# Side-chain substitutions in a nanobody against a DUF4160 protein

The site on this DUF4160 domain-containing protein from Bacteroidota posed a problem of mixed chemistry: a loop bearing proline and isoleucines lay beside a helical surface rich in lysine. A binder had to cover nonpolar groups while leaving charged ones paired or in water. All structures and binding effects here were a model's predictions, not measurements.

Target sequence: MPTILIINGYRFYFYSADKNEPAHVHVEKGNGDAKIWLEPIIKPKYFNNYKAKEKKEIVEIVSKNYQLLIDKWYEFFRK

Starting nanobody (VHH) sequence: QVQLQESGGGLVQPGGSLRLSCAASGDLSNILNMGWYRQAPGHQRELVAVKNIGGSAYYTESVKGRFTISRDNARKMVYLQMNSLKPEDTAVYYCNALRYILDGDSFDLYDYWGQGTQVTVSS

Structure prediction before any mutation:
């Protein structure tokens, strides 16, 4: 499960079993976790144990780092 | 609420160009994505192009290099420049916005759609 980014304590990573899904990123910090679709559009699938401010912060980090996340997705799952 | 109104569709010859416009109004806070979908007769609506709040664009494969999405935040407009048009681009084109709303600890997603504008590419 490679870590792609750590920003403000949020760990953004890929889960290796997800190779057949559309591009997405997993997020964890403390007891919170989330799954955010990257393609075809940025769209949160779920948030667990986050407050609204944290959900907004996560979405903004994903949006600002979209190209890195999508490039790393295709690098990781091309094999 | 968000209201979207498309314009700029029409009849054009193959190889021609069109520019679609989408005027957005209402509560435009927290727009996560704005973009364009299309639907041809007998087909499901498909994503054409989207621009996220971070400024990155995604294009479906069949339009890459020919279509360009852009946004004018001051005028509340989203545009789709369509070049090198082909008959298979014939469809109704819809503007879409994905907005999120924060209320207490809730994070809710809402899709908004325009009425559509017809693009016909025919010799």
């Amino acid at each position: 499960m490679p870590t792609i980014l750590i920003i403000n304590g949020y760990r953004f990573y890929f889960y290796s079993a997800d190779k057949n899904e559309p591009a997405h990123v997993h997020v964890e910090k403390g007891n919170g976790d989330a799954k955010i679709w990257l393609e075809p559009i940025i769209k949160p699938k779920y948030f667990n144990n986050y407050k609204a401010k944290e959900k907004k912060e996560i979405v903004e980090i994903v949006s600002k780092n979209y190209q890195l996340l999508i490039d790393k997705w295709y690098e990781f799952f091309r094999k | 609420q968000v209201q979207l109104q498309e314009s700029g569709g029409g009849l054009v010859q193959p190889g021609g160009s069109l520019r679609l416009s989408c005027a957005a109004s209402g509560d435009l806070s927290n727009i996560l994505n704005m973009g364009w979908y299309r639907q041809a007769p007998g087909h499901q609506r498909e994503l054409v192009a989207v621009k996220n709040i971070g400024g990155s664009a995604y294009y479906t494969e069949s339009v890459k290099g020919r279509f360009t999405i852009s946004r004018d935040n001051a005028r509340k407009m989203v545009y789709l420049q369509m070049n090198s048009l082909k008959p298979e681009d014939t469809a109704v084109y819809y503007c879409n916005a994905l907005r999120y709303i924060l209320d207490g600890d809730s994070f809710d997603l809402y899709d908004y759609w325009g009425q559509g504008t017809q693009v016909t590419v025919s010799s």

Numbering is sequential along each chain, not by an antibody scheme. Residues belong to the binder unless marked as the target's. Each step modified the parent, meaning the best design so far.

Step 1. Asp105Pro replaced a CDR3 aspartate that formed a salt bridge with target Lys51 and a backbone hydrogen bond to target Lys55. The parent was predicted to remain the better binder. Proline kept the hydrogen bond but gave up the charge pair, which probably accounted for the loss.

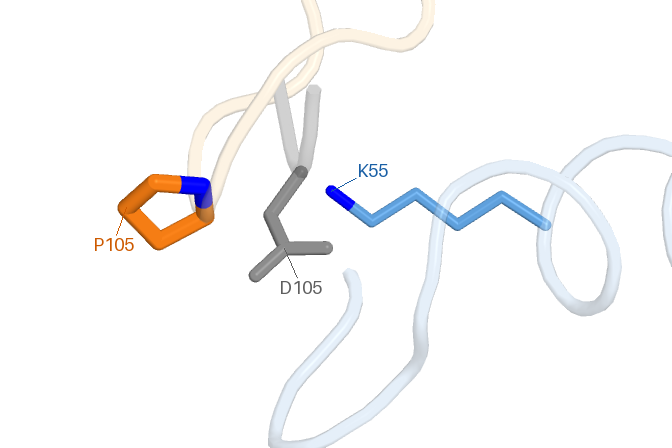
Asp105Pro near target Lys55, with the old binder laid onto the new pose, the old side chain gray, the new one orange and the target residue blue. The close-ups each come from a single predicted structure, whose polar contacts are dashed; the text counts only contacts that most of the models share.

Step 2. Asp105Ile exchanged the same salt-bridging aspartate for a branched hydrocarbon. The variant's predicted affinity was lower than the parent's. Isoleucine found no lasting contact, again suggesting that an acid suited the neighborhood of target Lys51.

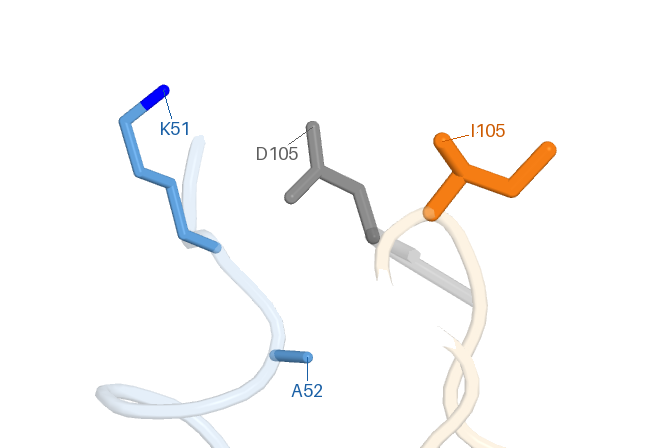
Asp105Ile with target Lys51 and Ala52.

Step 3. Gly54Leu added a side chain in CDR2, where glycine had only grazed target Ser63. The computed result was a loss of binding. Leucine lay against target Ser63 and Lys64, but accommodating its bulk may have cost more than those contacts returned.

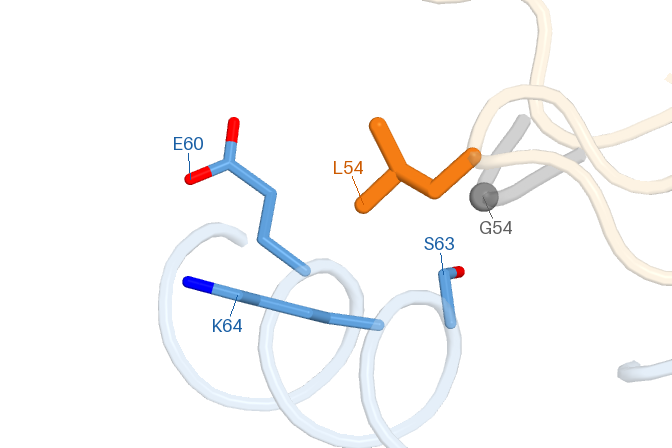
Gly54Leu with target Glu60, Ser63 and Lys64.

Step 4. Asn33Tyr changed a CDR1 residue that rested on target Ile41 and hydrogen-bonded to the backbone of target Ile42. The predicted effect on binding was strongly unfavorable. The complex could not be modelled with confidence; possibly the ring did not fit where the small amide had reached the backbone.

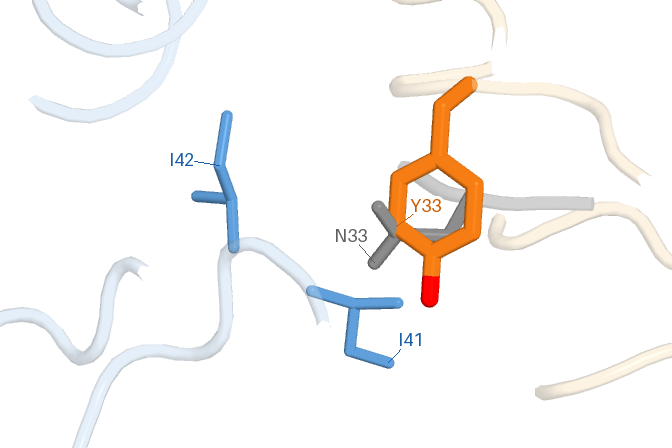
Asn33Tyr with target Ile41 and Ile42.

Step 5. Asp111Glu lengthened a CDR3 acid that had no persistent target contact. Bearing it, the nanobody was predicted to bind about as strongly, and the parent stayed. Glutamate also found no steady partner, which probably explained the indifference.

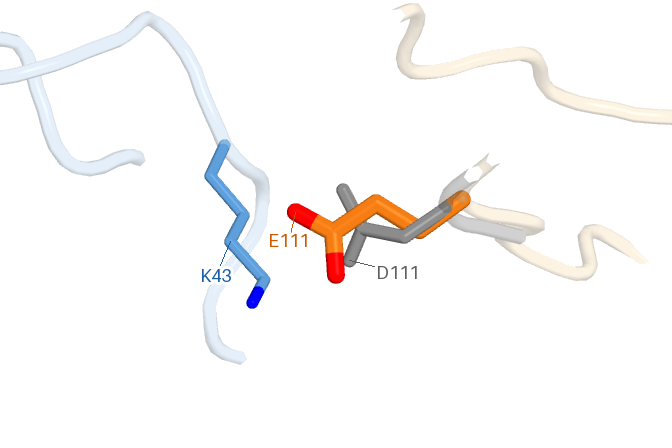
Asp111Glu with target Lys43.

Step 6. Leu102Tyr replaced a CDR3 leucine lying against target Ala52 and Lys56. The modelled complex appeared more stable, and this variant became the parent. Tyrosine also reached target Lys53, perhaps because a broad ring suited the hydrocarbon stems of lysines. Contacts shifted elsewhere too, including a new hydrogen bond from Tyr100 to target Glu60, so the benefit may not have been local.

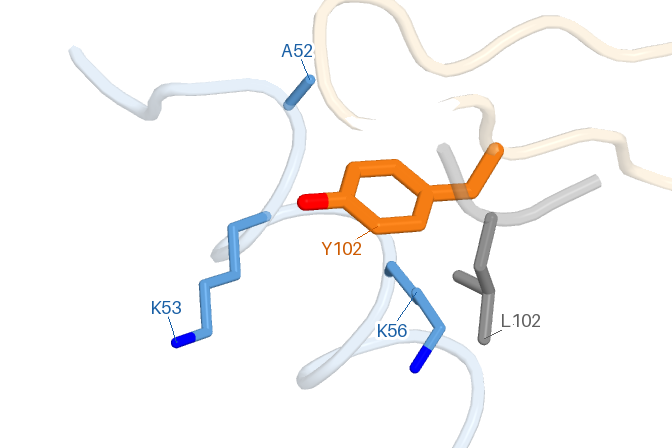
Leu102Tyr with target Ala52, Lys53 and Lys56, the old binder laid onto the new pose.

Step 7. Tyr102Gly removed that ring from target Ala52, Lys53 and Lys56. The parent was expected to outperform this variant as a binder. Glycine made no stable contact, suggesting that the position needed a side chain to reach the helix.

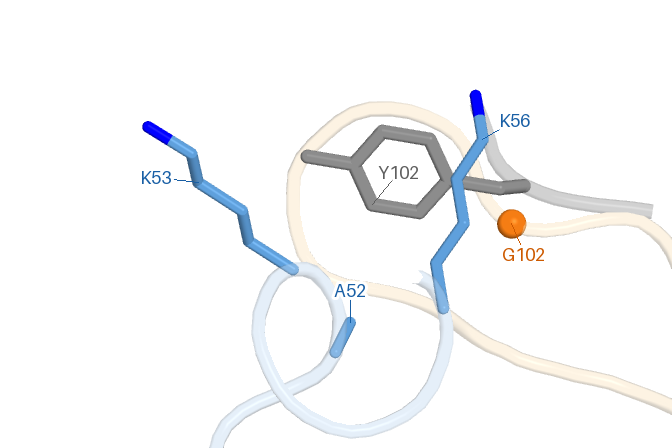
Tyr102Gly with target Ala52, Lys53 and Lys56.

Step 8. Leu98Tyr altered a CDR3 residue touching target Lys43. Predicted affinity was much higher, and the substitution was carried forward. Tyrosine touched the same lysine. Elsewhere, Asn33 gained packing against target Ile42 and Ser56 a hydrogen bond to target Gln67, while Asn52 and Tyr100 lost hydrogen bonds. These exchanges did not readily explain so large a gain.

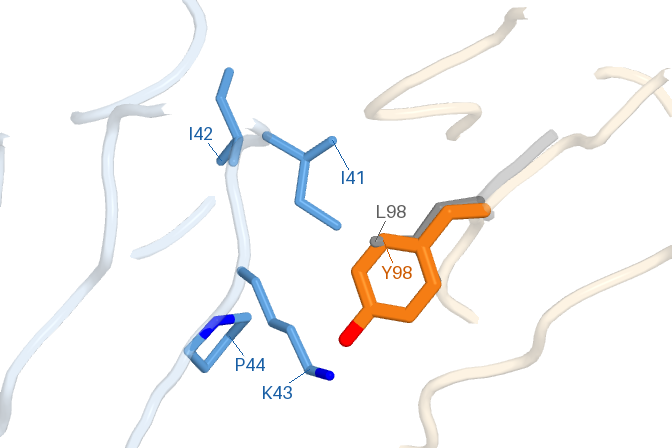
Leu98Tyr with target Ile41, Ile42, Lys43 and Pro44.

Step 9. Phe107Met replaced a CDR3 ring nestled among target Phe47, Ala52, Lys55, Lys56 and Val59. Computed binding showed a large loss relative to the parent. Methionine kept all those neighbors except target Phe47, suggesting that contact between the rings, or the rigid shape of phenylalanine, mattered.

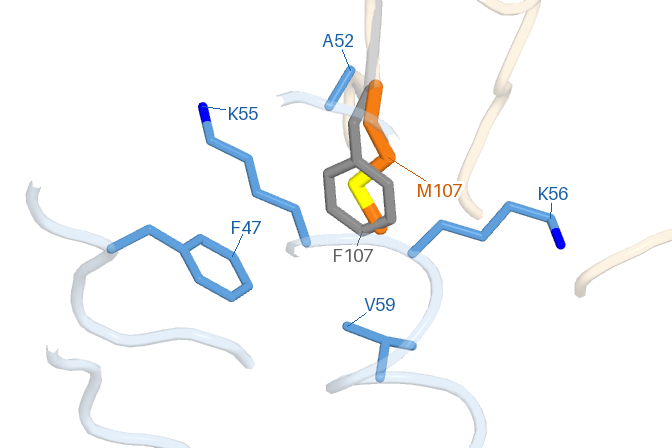
Phe107Met with target Phe47, Ala52, Lys55, Lys56 and Val59.

Step 10. Ser106Asp put a charge at a CDR3 position that merely brushed target Ala52. The predicted effect on binding was essentially null, and serine was retained. Aspartate remained just as peripheral and paired with none of the target's lysines.

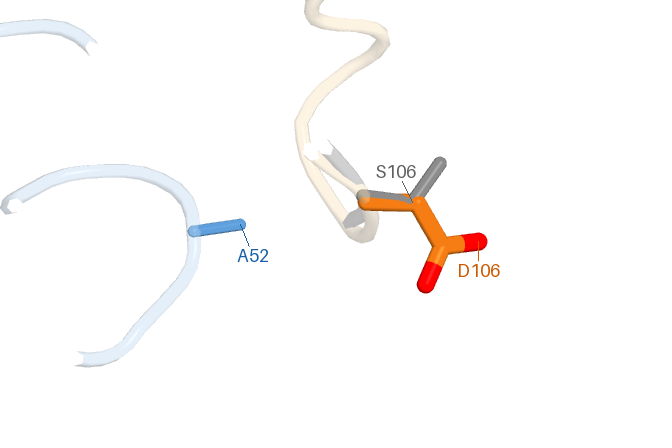
Ser106Asp with target Ala52.

Step 11. Ile53Leu/Ser56Arg changed CDR2, where isoleucine met target Ser63, and serine touched target Tyr66 and hydrogen-bonded to target Gln67. With both substitutions, the nanobody was predicted to bind less strongly. Leucine preserved the isoleucine's contact. Arginine lost the hydrogen bond, lay along target Tyr66 and Ile70, and formed a salt bridge with target Glu39, which Tyr58 no longer touched. A new charge pair thus guaranteed no gain, though neither substitution could be blamed alone.

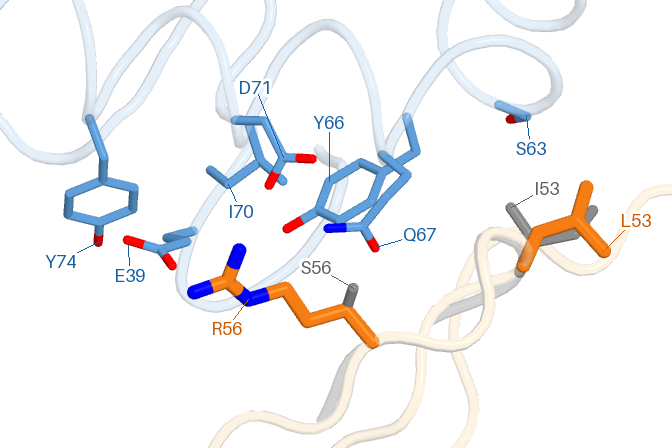
Ile53Leu/Ser56Arg with target residues including Glu39, Ser63, Tyr66, Gln67 and Ile70.

Step 12. Ile53Val/Gly54Ala shortened the residue on target Ser63 and added a methyl group to the glycine skimming target Ser63 and Tyr66. The complex was computed to be more stable, making this the new parent. Valine still met target Ser63 and alanine settled against target Tyr66, although Ser56 lost its hydrogen bond. Small nonpolar groups may have fitted this helix more closely, but their contributions were not separated.

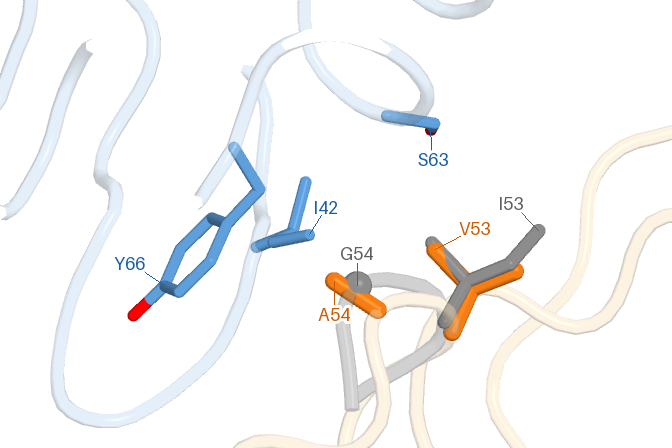
Ile53Val/Gly54Ala with target Ile42, Ser63 and Tyr66.

Step 13. Phe107Asp put an acid in place of the ring lodged between target Phe47 and the helix. The parent was predicted to be by far the better binder. Aspartate formed a salt bridge with target Lys55 but lost the ring's other contacts. As with methionine, the missing aromatic packing was the likely cause.

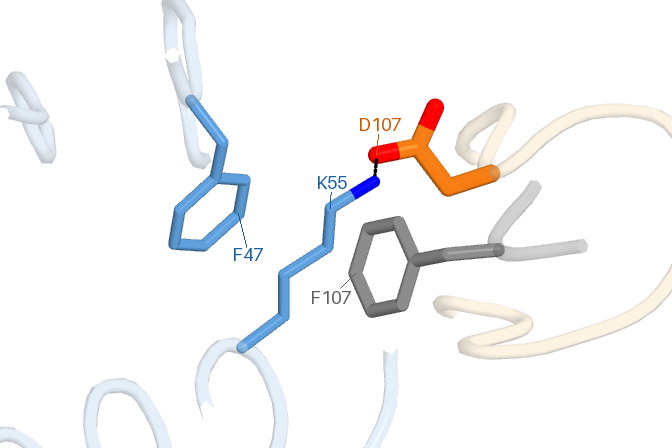
Phe107Asp with target Phe47 and Lys55, the old binder laid onto the new pose.

Step 14. Tyr98Leu restored the original residue where tyrosine touched target Lys43. Modelled affinity was about the same, so tyrosine stayed. Leucine made the same contact. The earlier advantage of tyrosine may have depended on the surrounding sequence or reflected uncertainty in the predictions; the contacts did not settle the matter.

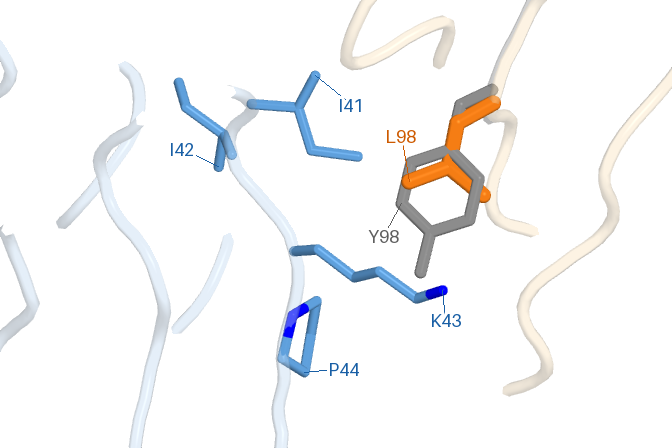
Tyr98Leu with target Ile41, Ile42, Lys43 and Pro44.

Step 15. Leu32Ile/Val53Leu altered a CDR1 residue on target Val59 and the CDR2 residue on target Ser63. The result was a large loss in predicted binding. Both contacts survived, Ile32 also reached target Ile42, and hydrogen bonds appeared elsewhere, leaving the loss unexplained. Leu53 had now featured in two losing pairs, but had not been tested alone.

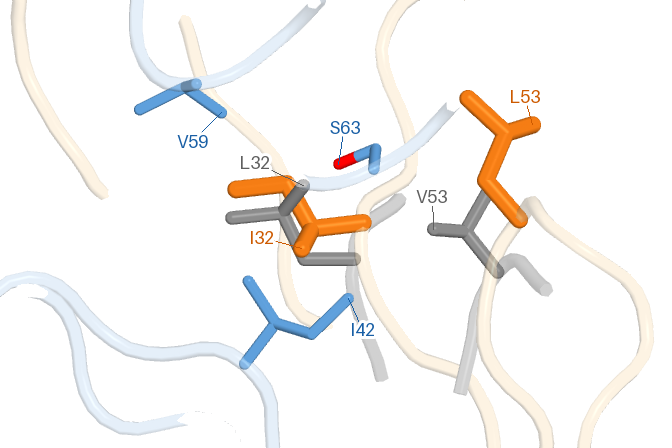
Leu32Ile/Val53Leu with target Ile42, Val59 and Ser63.

Step 16. Asn52Gln lengthened a CDR2 amide sitting against target Ile42 and Tyr66. Its computed effect on binding was very unfavorable. Glutamine kept both neighbors and added a hydrogen bond to the backbone of target Pro40. However, Val53 parted from target Ser63 and Ala54 from target Tyr66, suggesting that the extra methylene pushed the loop off the helix.

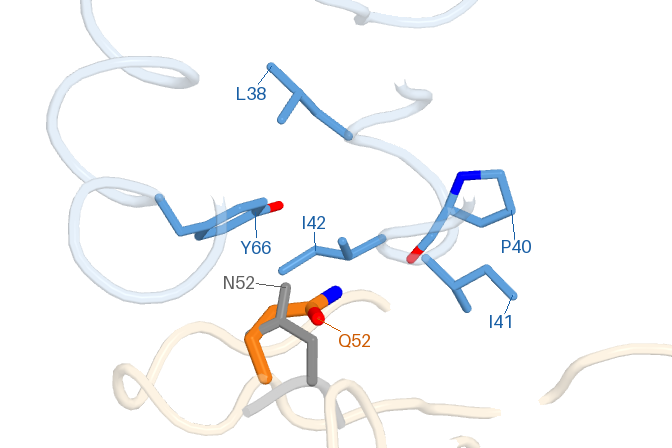
Asn52Gln with target Leu38, Pro40, Ile41, Ile42 and Tyr66.

Step 17. Tyr102Val swapped the ring spanning target Ala52, Lys53 and Lys56 for a small branched group. The nanobody was expected to bind with roughly unchanged strength, and the parent was kept. Valine touched only target Lys56. That contact, which glycine lacked, may have sufficed, although it did not explain why tyrosine had beaten leucine.

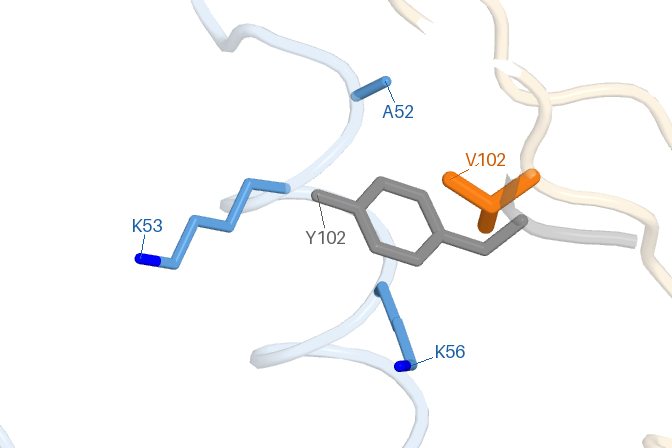
Tyr102Val with target Ala52, Lys53 and Lys56.

Step 18. Ser56Val/Tyr58Thr replaced the CDR2 serine on target Tyr66 and the tyrosine on target Glu39 and Pro40. The modelled complex appeared about as stable as the parent's, and neither substitution was adopted. Valine kept the serine's contact. Threonine left target Glu39 but stayed on target Pro40 and hydrogen-bonded to its backbone, perhaps an even trade.

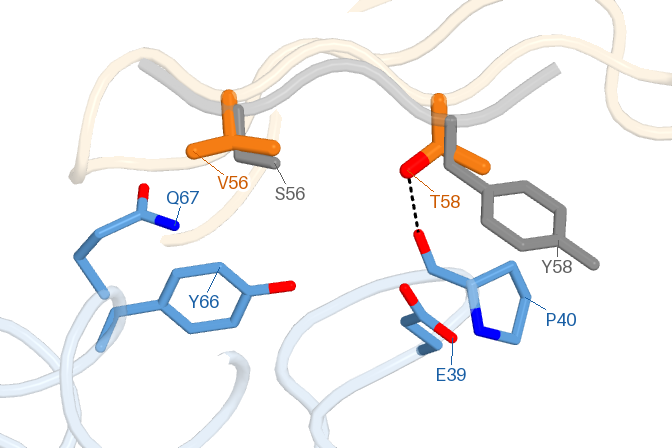
Ser56Val/Tyr58Thr with target Glu39, Pro40, Tyr66 and Gln67.

Step 19. Tyr58Asn/Tyr102Glu replaced two rings, one on target Glu39 and Pro40, the other on target Ala52, Lys53 and Lys56. The variant was predicted to roughly match the parent as a binder and was not carried forward. Asparagine engaged target Pro40 as threonine had, while glutamate touched target Ala52 and Lys56 without a salt bridge. Both positions seemed tolerant, though opposing effects could have cancelled.

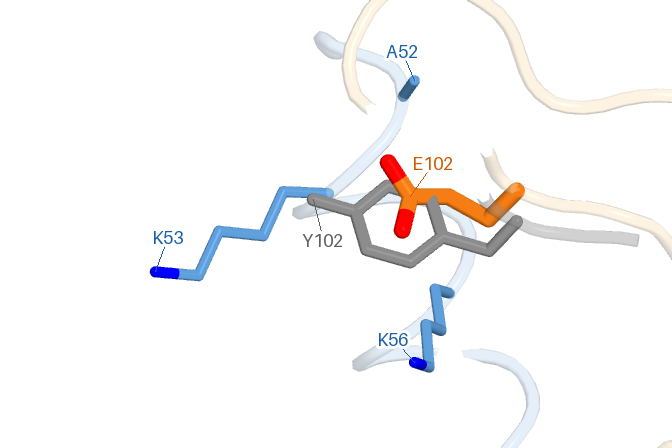
Tyr102Glu with target Ala52, Lys53 and Lys56.

The best design was the parent established in step 12. It carried Ile53Val/Gly54Ala/Leu98Tyr/Leu102Tyr, had a confidently modelled interface, and was predicted to bind far better than the starting nanobody.

Final sequence: QVQLQESGGGLVQPGGSLRLSCAASGDLSNILNMGWYRQAPGHQRELVAVKNVAGSAYYTESVKGRFTISRDNARKMVYLQMNSLKPEDTAVYYCNAYRYIYDGDSFDLYDYWGQGTQVTVSS

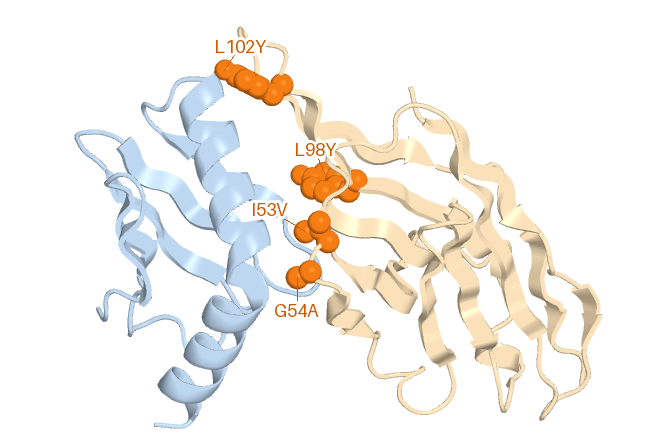
The whole final complex, with the target pale blue, the binder pale orange and the side chains that differ from the start as orange spheres.

Against this target, the predictions favored keeping an aromatic Phe107 beside target Phe47, the short amides Asn33 and Asn52 at target Ile42, and an acid at position 105. They also favored the compact pair Val53 and Ala54 against target Ser63 and Tyr66, and a side chain at 102 that reached target Lys56, with tyrosine preferred to leucine but matched by valine. Tyrosine at 98 helped in one background and was neutral in another. Positions 106 and 111 tolerated the acids tried, and 56 and 58 accepted some paired changes.

The predictions argued against losing the ring at 107, enlarging 33 or 52, placing leucine at 54 or glycine at 102 and, less certainly, using leucine at 53. New salt bridges and hydrogen bonds did not appear to compensate for lost packing at the sensitive positions.